Nanobody design against the methyltransferase RsmD

The target is ribosomal RNA small subunit methyltransferase D (RsmD) from Gammaproteobacteria, an enzyme that methylates 16S ribosomal RNA. Its site spans a helix, several strands and nearby loops, mixing hydrophobic and charged side chains.

Target sequence: MAKKRLGKKTAAPGRLRIVGGRLRSRVLPVPAVEGLRPTPERVRETLFNWLAEVTEGSRCLDLCAGTGALGFEALSRGAAQVTFVENSRVASSALQKAADLLEASNVTIANADALQWLATAPASAFDIVFVDPPYAAGLVPDLCRLLDTRGWLADRALVYLEHDKRQAAPLLPENWLSLKDKNAGNVRYCLFAVQAAR

Starting nanobody: EVQLVESGGGTVQPGGSLRLSCEVSGTVFRYLIYGWDRQAPGKQRELVATILFEASGAYADSVKGRFAISRDKDKNTVYLEMNNLKPEDTAVYYCDVPYRPSPGSPYEISWGQGTQVTVSS

Modelled complex:
């Protein structure tokens, strides 16, 4: 009768270290929520090397933000503003506490479901969007469609996408040109340039 | 501001090759997503190739495998190698660069004057 694991479904509280930029080496607490883990430092380093020429002054969206690892890294590397969308109230509150700790005034946090938010909020164009939803089949195509069709993407916006390599590749808008496509384990990491909607 | 000057266009037979060049001047290199667009008569402008930083390029399906974009940072020049040209590649080709006038503002796109590519038998 080993039921002591019930209360330990969440991992121990963790840490998010910012890898580069003006906030390099700052450490943010990660709340103990099951499945809430920051994007690995190696992956963030690779992604932001790809984005090195474009992050400064950009408007970034961290969709399905989780720990905010991608959004806070973008902030550290000179993004002009970062919007986080996170469904979990606990994770959303932790994002706000992290932004306060960093004394960041150019951050917006929406505690909302990403699909609902993209469908109903007043659209504002972003230059860089991070799409890293919780592992669940079907979310990526709908998120990308709403991004593409509801005015969320600036001309030549960059979209970073993670998806499960073991499942069929998600259907993406035809006007998204693939710049990077890499694997780590069972996860595929993709970067796209968005061709202007006519 | 940024200025872009395209060259290298001309007339070529189907299956032929051309190399377009785009010389870039001005204070734009902080926002370095270069593109090549084309506009055929009576059609809308379409992005055919783009390059981010010094990474590999991305291409429209209609030119993938035939076109290659590259950048020479030392010469402030962007290239488009076009191989196995087809009549439907006939268009004016424009080099472009999105740039941001100030932090948080939308990108603006600077365009060159274009260079004509004609593929005819």
């Amino acid at each position: 009768m080993a039921k002591k694991r019930l209360g330990k479904k969440t991992a121990a509280p963790g840490r998010l270290r910012i890898v580069g930029g003006r906030l390099r080496s700052r450490v943010l607490p990660v709340p103990a929520v099951e499945g809430l883990r920051p994007t690995p430092e190696r992956v963030r380093e690779t992604l932001f090397n790809w984005l090195a020429e474009v992050t400064e002054g950009s408007r970034c969206l961290d969709l399905c933000a989780g720990t905010g690892a991608l959004g806070f890294e973008a902030l550290s590397r000179g993004a002009a503003q970062v919007t986080f969308v996170e469904n979990s109230r606990v994770a959303s509150s932790a994002l706000q506490k992290a932004a306060d700790l960093l004394e960041a005034s150019n951050v917006t946090i929406a505690n909302a479901d990403a699909l609902q938010w993209l469908a109903t909020a007043p659209a504002s164009a972003f230059d860089i969007v991070f799409v890293d939803p919780p592992y669940a089949a079907g979310l990526v195509p709908d998120l990308c469609r709403l991004l593409d069709t509801r005015g969320w993407l600036a001309d030549r916006a960059l979209v970073y996408l993670e998806h499960d390599k073991r499942q069929a590749a998600p259907l993406l808008p035809e006007n998204w040109l693939s710049l990077k496509d890499k694997n780590a384990g069972n996860v595929r990491y993709c970067l796209f340039a968005v061709q202007a909607a006519r | 501001e940024v200025q872009l000057v395209e060259s290298g266009g001309g007339t070529v037979q189907p299956g032929g090759s051309l190399r377009l060049s785009c010389e870039v001047s001005g204070t734009v290199f902080r926002y370095l997503i270069y593109g090549w667009d084309r506009q055929a008569p009576g059609k809308q402008r379409e992005l055919v190739a783009t390059i981010l930083f010094e990474a590999s390029g991305a291409y429209a399906d209609s030119v993938k495998g035939r076109f290659a974009i590259s950048r020479d940072k030392d010469k402030n020049t962007v290239y488009l190698e076009m191989n196995n040209l087809k009549p439907e590649d006939t268009a004016v080709y424009y080099c472009d660069v999105p740039y941001r006038p100030s932090p948080g503002s939308p990108y603006e796109i600077s365009w060159g004057q274009g260079t004509q590519v004609t593929v005819s038998s």

Numbering runs sequentially along each chain, without an antibody scheme. All structures and binding outcomes here are computed, and none has been checked by experiment. Each design makes swaps in the parent sequence, the best binder so far, and is compared with it.

We begin with p.Gly104Asn in CDR3, where the glycine forms a backbone hydrogen bond with target Gly57. The design is predicted to bind more weakly. It has no reliable pose, but the loop may need the close approach or backbone angles that glycine allows.

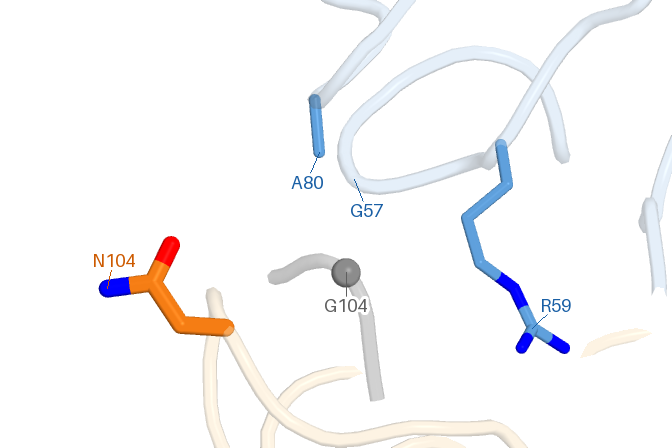
The swap p.Gly104Asn near target Gly57, Arg59 and Ala80, with the old side chain gray, the new orange and the target blue. These views use one predicted model apiece and draw its polar contacts as dashes; a bond that most other predictions lack is treated as absent in the text.

The swap p.Arg100Gly removes a CDR3 arginine that hydrogen-bonds to target Gly57 and pairs with target Asp127, while lying near target Arg59. Predicted binding is about unchanged. Gly100 makes no lasting contact, and binder Phe29 now meets target Gly57. Relief of repulsion from Arg59 may offset the lost salt bridge.

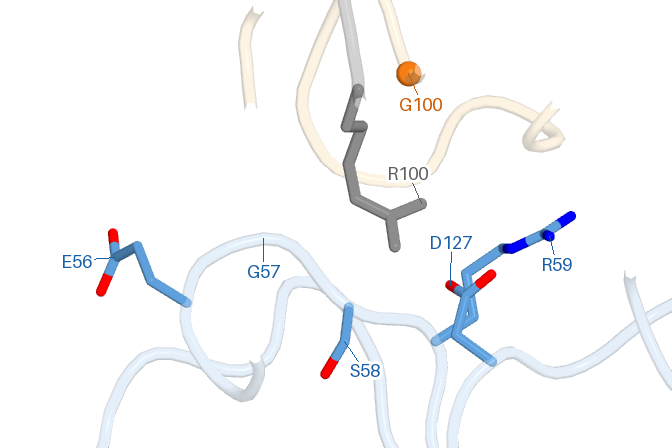
The swap p.Arg100Gly near target Gly57, Arg59 and Asp127.

Next comes p.Arg30Pro + p.Ile33Thr + p.Gly104Thr. In CDR1, Arg30 rests against target Glu56 and Ile33 against target Val54 and Leu158, while Gly104 bonds to target Gly57. This design is predicted to bind more weakly. Its placement is uncertain, and no single swap can be blamed.

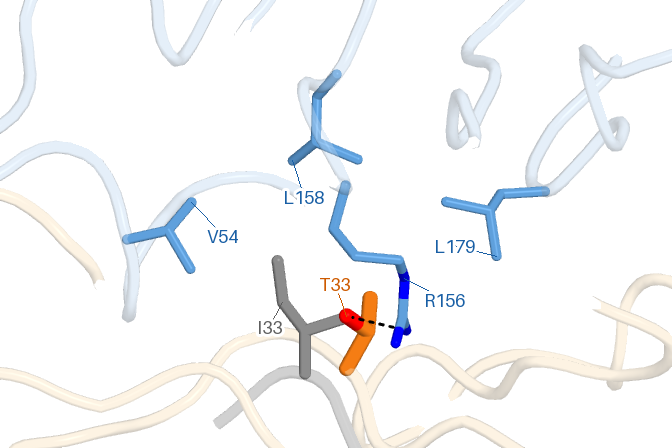
The swap p.Ile33Thr near target Val54 and Leu158.

In p.Thr50Phe + p.Ser56Tyr + p.Arg100Leu, both CDR2 residues graze target Leu179, Thr50 also brushes target Leu177 and Ala193, and Arg100 holds target Gly57 and Asp127. The model predicts much weaker binding. No dependable pose emerges. Since Arg100 could be removed earlier, crowding by the new aromatic rings is a plausible cause.

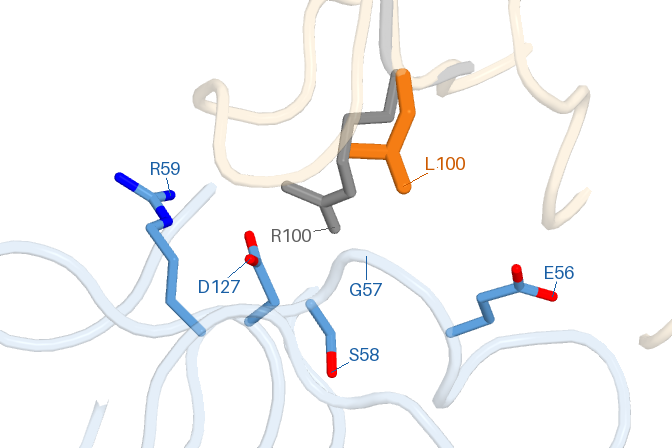
The swap p.Arg100Leu near target Gly57, Arg59 and Asp127.

The swap p.Tyr107His changes a CDR3 ring lying against target Asp127. The design is predicted to bind much more tightly and becomes the parent sequence. His107 hydrogen-bonds to target Asp127 and the backbone of target Asp155, and touches target Ala154. Binder Tyr31 gains bonds to the backbone of target Asp127, Arg156 and Leu158, although binder Arg30 leaves target Glu56 and binder Ile33 leaves target Val54. A compact ring with polar nitrogens probably suits this acidic spot, letting CDR1 settle differently.

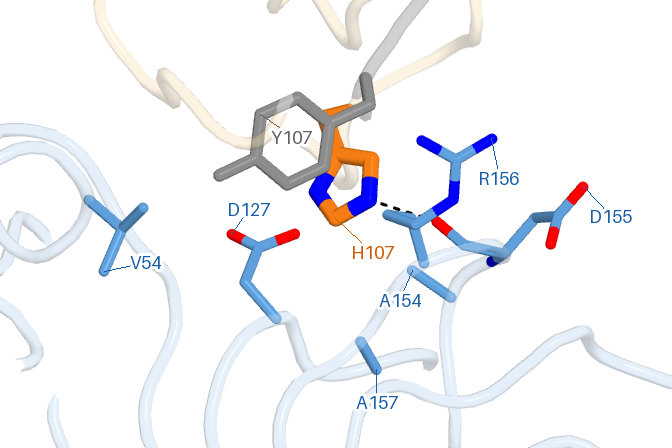
The swap p.Tyr107His near target Asp127, Ala154 and Asp155.

Consider p.Gly104Gln + p.Ser105Trp + p.Pro106Glu. In the current parent sequence, Gly104 bonds through its backbone to target Arg59, Ser105 skims target Arg59 and Asp127, and Pro106 leans on target Arg59 and Ala125. The result is predicted to bind more weakly. Glu106 forms a salt bridge with Arg59, but Gln104 loses contact, Trp105 only grazes Arg59, and binder Tyr31 loses its bond to target Leu158. The new charge pair apparently cannot pay for disturbing the loop.

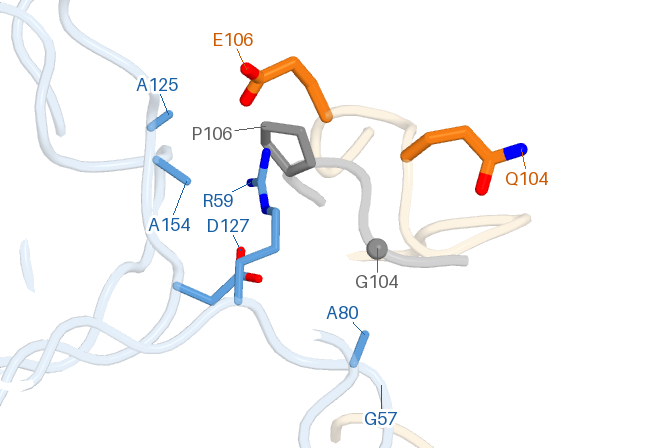
The swaps p.Pro106Glu + p.Gly104Gln near target Gly57, Arg59 and Ala125.

The pair p.Phe53Ala + p.Ala58Gly trims CDR2, where Phe53 contacts target Glu53 and Ala58 contacts target Leu177 and Leu179. Tighter binding is predicted, and both swaps are kept. The smaller residues touch the target only lightly, while binder Thr50 now sits against target Leu177. Less bulk may let CDR2 seat better, though the two effects cannot be separated.

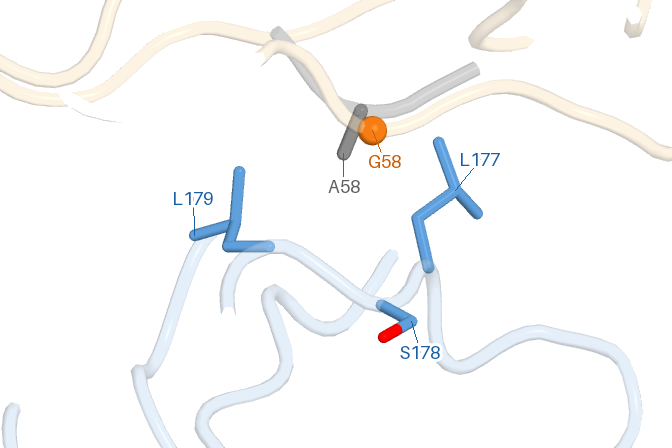
The swap p.Ala58Gly near target Leu177, Ser178 and Leu179.

In p.Ser56Val + p.Gly57Thr + p.Pro101Ala, Ser56 hydrogen-bonds to the backbone of target Leu179, binder Gly57 brushes target Ser178 and Leu179, and Pro101 in CDR3 has no stable contact. This design is predicted to bind more tightly and becomes the parent sequence. Val56 nestles against target Trp50, Leu179 and Lys180. Binder Leu52 also reaches Trp50 and binder Ala55 bonds through its backbone to Lys180, while binder Thr50 leaves target Leu177. Thr57 and Ala101 add no firm contacts, so hydrophobic packing by valine is the likeliest explanation, though it is never tested alone.

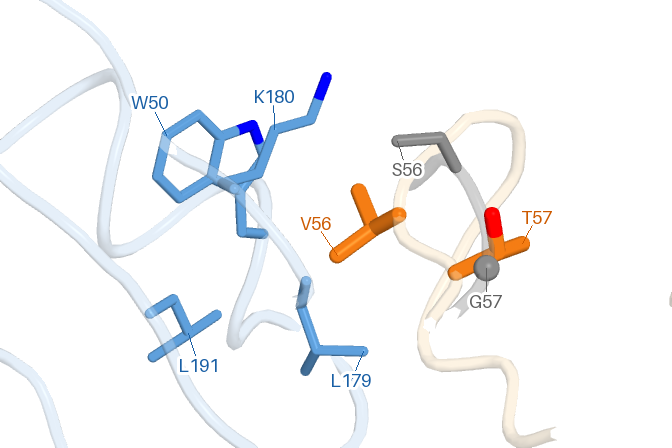
The swaps p.Ser56Val + p.Gly57Thr near target Trp50, Leu179 and Lys180.

With p.Gly104Ser + p.Pro106Gly, we alter the glycine bonded to target Gly57 and a proline that now lacks steady contact. Predicted binding is weaker. Ser104 loses the bond, Gly106 grazes target Arg59, and binder Leu52 comes away from target Trp50 and Leu179. A change in CDR3 seems to unsettle CDR2 as well.

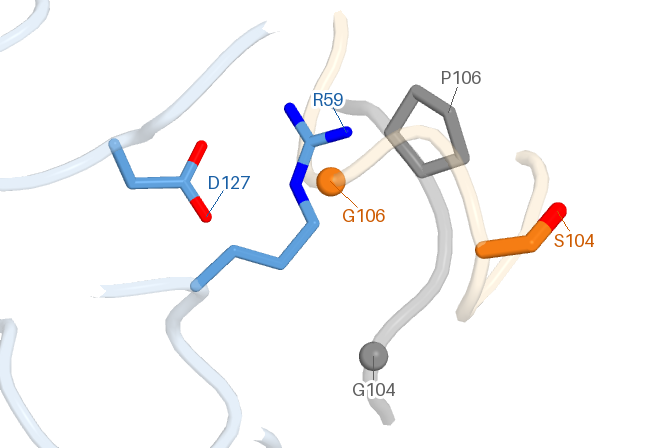
The swaps p.Gly104Ser + p.Pro106Gly near target Arg59 and Asp127, with the old binder laid onto the new pose.

The swap p.Thr57Val replaces a residue that skims target Ser178 and Leu179. The design is predicted to bind about as tightly as before. Valine makes the same light contacts, suggesting that the hydroxyl matters little.

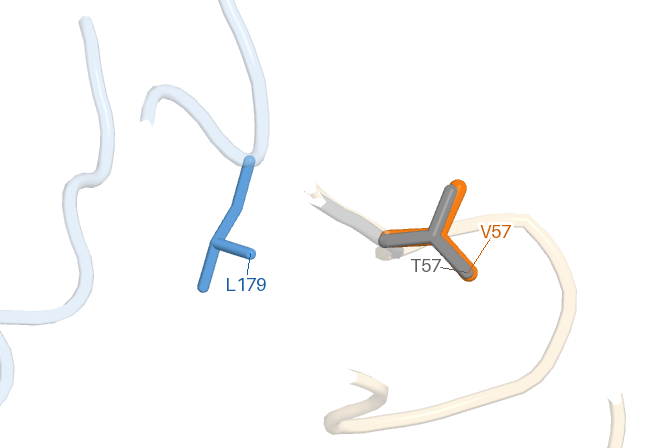
The swap p.Thr57Val near target Leu179.

In p.Val28Ile + p.Arg30Lys + p.Tyr99Phe, Arg30 brushes target Glu53, and Val28 in CDR1 and Tyr99 in CDR3 have no lasting contact. Predicted binding holds level. The replacements behave like the originals, as is reasonable for conservative swaps outside the core of the interface.

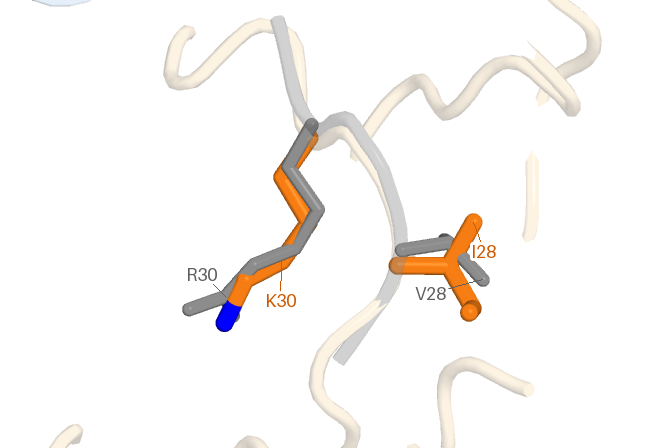
The swaps p.Arg30Lys + p.Val28Ile, with no target residue close enough to draw.

Now take p.Arg30Lys + p.Tyr31Ile + p.Ala55Gly. Arg30 grazes target Glu53, and the Ala55 backbone bonds to target Lys180. Tyr31 lies against target Val54 and bonds to the backbone of target Asp127, Arg156 and Leu158. The design is predicted to bind more weakly. Lys30 pairs with target Glu56 and Gly55 keeps its bond, but Ile31 makes no steady contact and binder Leu32 loses its backbone bond with target Glu53. Isoleucine lacks tyrosine's reach and hydroxyl, which probably explains the loss.

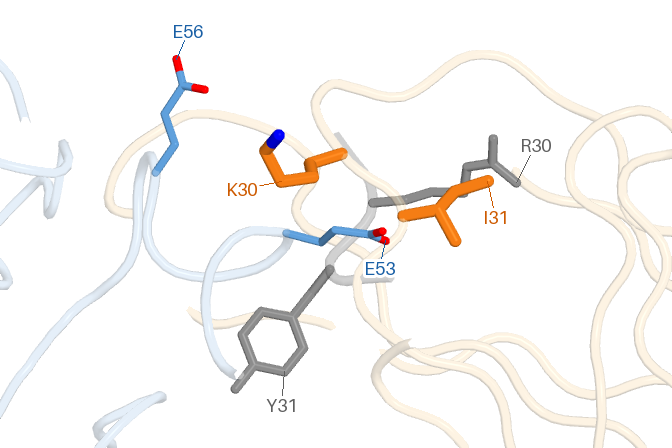
The swaps p.Tyr31Ile + p.Arg30Lys near target Glu53 and Glu56, with the old binder laid onto the new pose.

For p.Arg30Lys + p.Pro98Val, the old contacts are a light touch on target Glu53 and, in CDR3, packing against target Arg156. Little changes in predicted binding. Lys30 rests on Glu53 and Val98 on Arg156, but the pose shifts. Binder Tyr31 leaves target Val54 and Asp127, perhaps offset by binder Ile33 reaching Val54 and binder Arg100 reaching target Glu56 and Gly57.

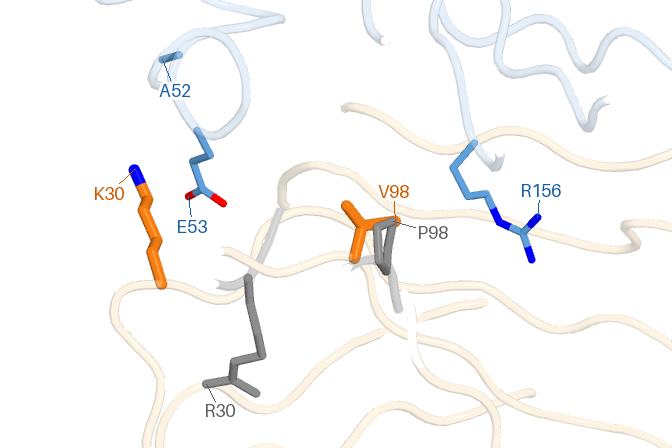
The swaps p.Arg30Lys + p.Pro98Val near target Glu53 and Arg156, with the old binder laid onto the new pose.

The design p.Arg30Lys + p.Pro106Gly changes the arginine grazing target Glu53 and a proline without stable contact. It is predicted to bind about equally well. Both new residues merely brush the target. Since Gly106 is tolerated here, Ser104 probably caused the earlier loss when they came together.

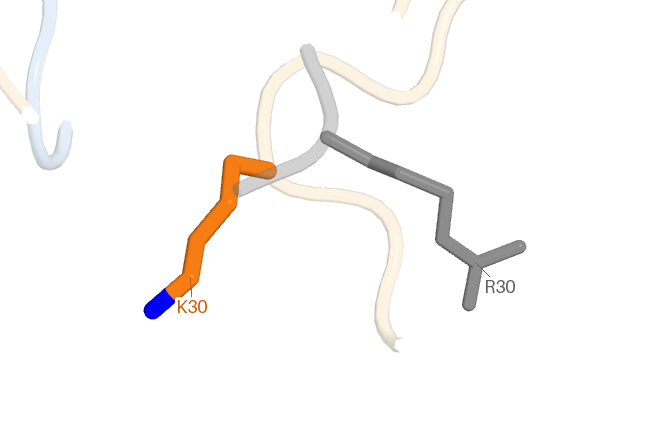
The swap p.Arg30Lys, with no target residue close enough to draw.

In p.Tyr31Ile + p.Ala55Gly + p.Gly104Ser, the old residues hold, respectively, the target patch around Asp127 and Arg156, target Lys180 and target Gly57. This combination is predicted to bind much more weakly. Gly55 keeps its bond, but Ile31 only skims target Glu53 and Ser104 loses contact. Losing anchors in CDR1 and CDR3 together plausibly compounds the damage.

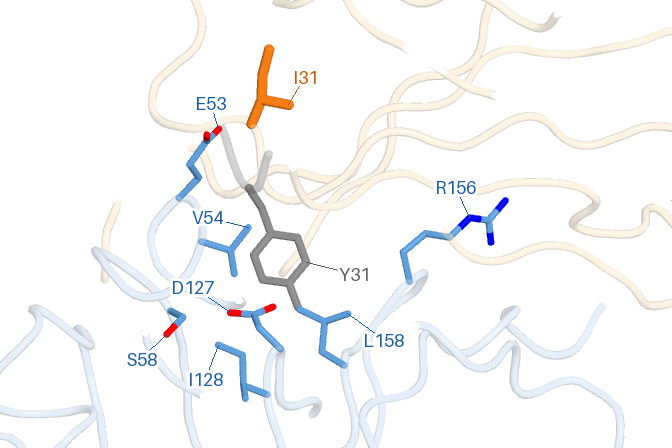
The swap p.Tyr31Ile near target Val54, Asp127, Arg156 and Leu158.

In p.Thr57Phe + p.His107Lys, Thr57 brushes target Ser178 and Leu179, while His107 bonds to target Asp127 and Asp155. Weaker binding is predicted. Phe57 stays peripheral. Lys107 forms a salt bridge with Asp127 and keeps the Asp155 bond, but loses the ring's packing, and binder Tyr31 leaves target Val54 and Asp127. Shape may matter more than charge here, although Phe57 could contribute.

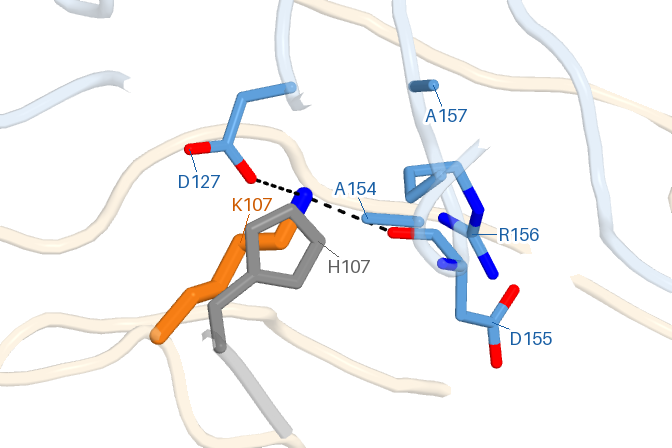
The swap p.His107Lys near target Asp127, Asp155 and Arg156.

The best design carries p.Phe53Ala + p.Ser56Val + p.Gly57Thr + p.Ala58Gly + p.Pro101Ala + p.Tyr107His. It is predicted to bind much more tightly than the start, with a confidently modelled interface.

Final nanobody: EVQLVESGGGTVQPGGSLRLSCEVSGTVFRYLIYGWDRQAPGKQRELVATILAEAVTGYADSVKGRFAISRDKDKNTVYLEMNNLKPEDTAVYYCDVPYRASPGSPHEISWGQGTQVTVSS

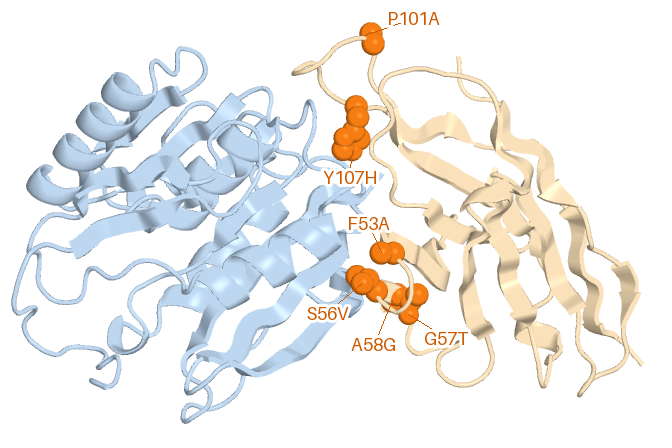
The final complex, with the target pale blue, the binder pale orange and the changed side chains as orange spheres.

The predictions favor compact, polar His107 against target Asp127 and Asp155, Tyr31 reaching the target backbone at Asp127, Arg156 and Leu158, and glycine at binder position 104. In CDR2 they favor aliphatic Leu52 and Val56 over target Trp50 and Leu179, with small residues at binder positions 53 and 58. The model also pairs binder Asp37 and Asp96 with target Arg156, and binder Arg71 and Lys73 with target Glu53, though no swap tests these. Binder positions 28, 30, 57 and 99 tolerate conservative changes. The predictions argue against replacing Gly104 or Tyr31, loading CDR2 with aromatic bulk, or trading a close fit for a new salt bridge.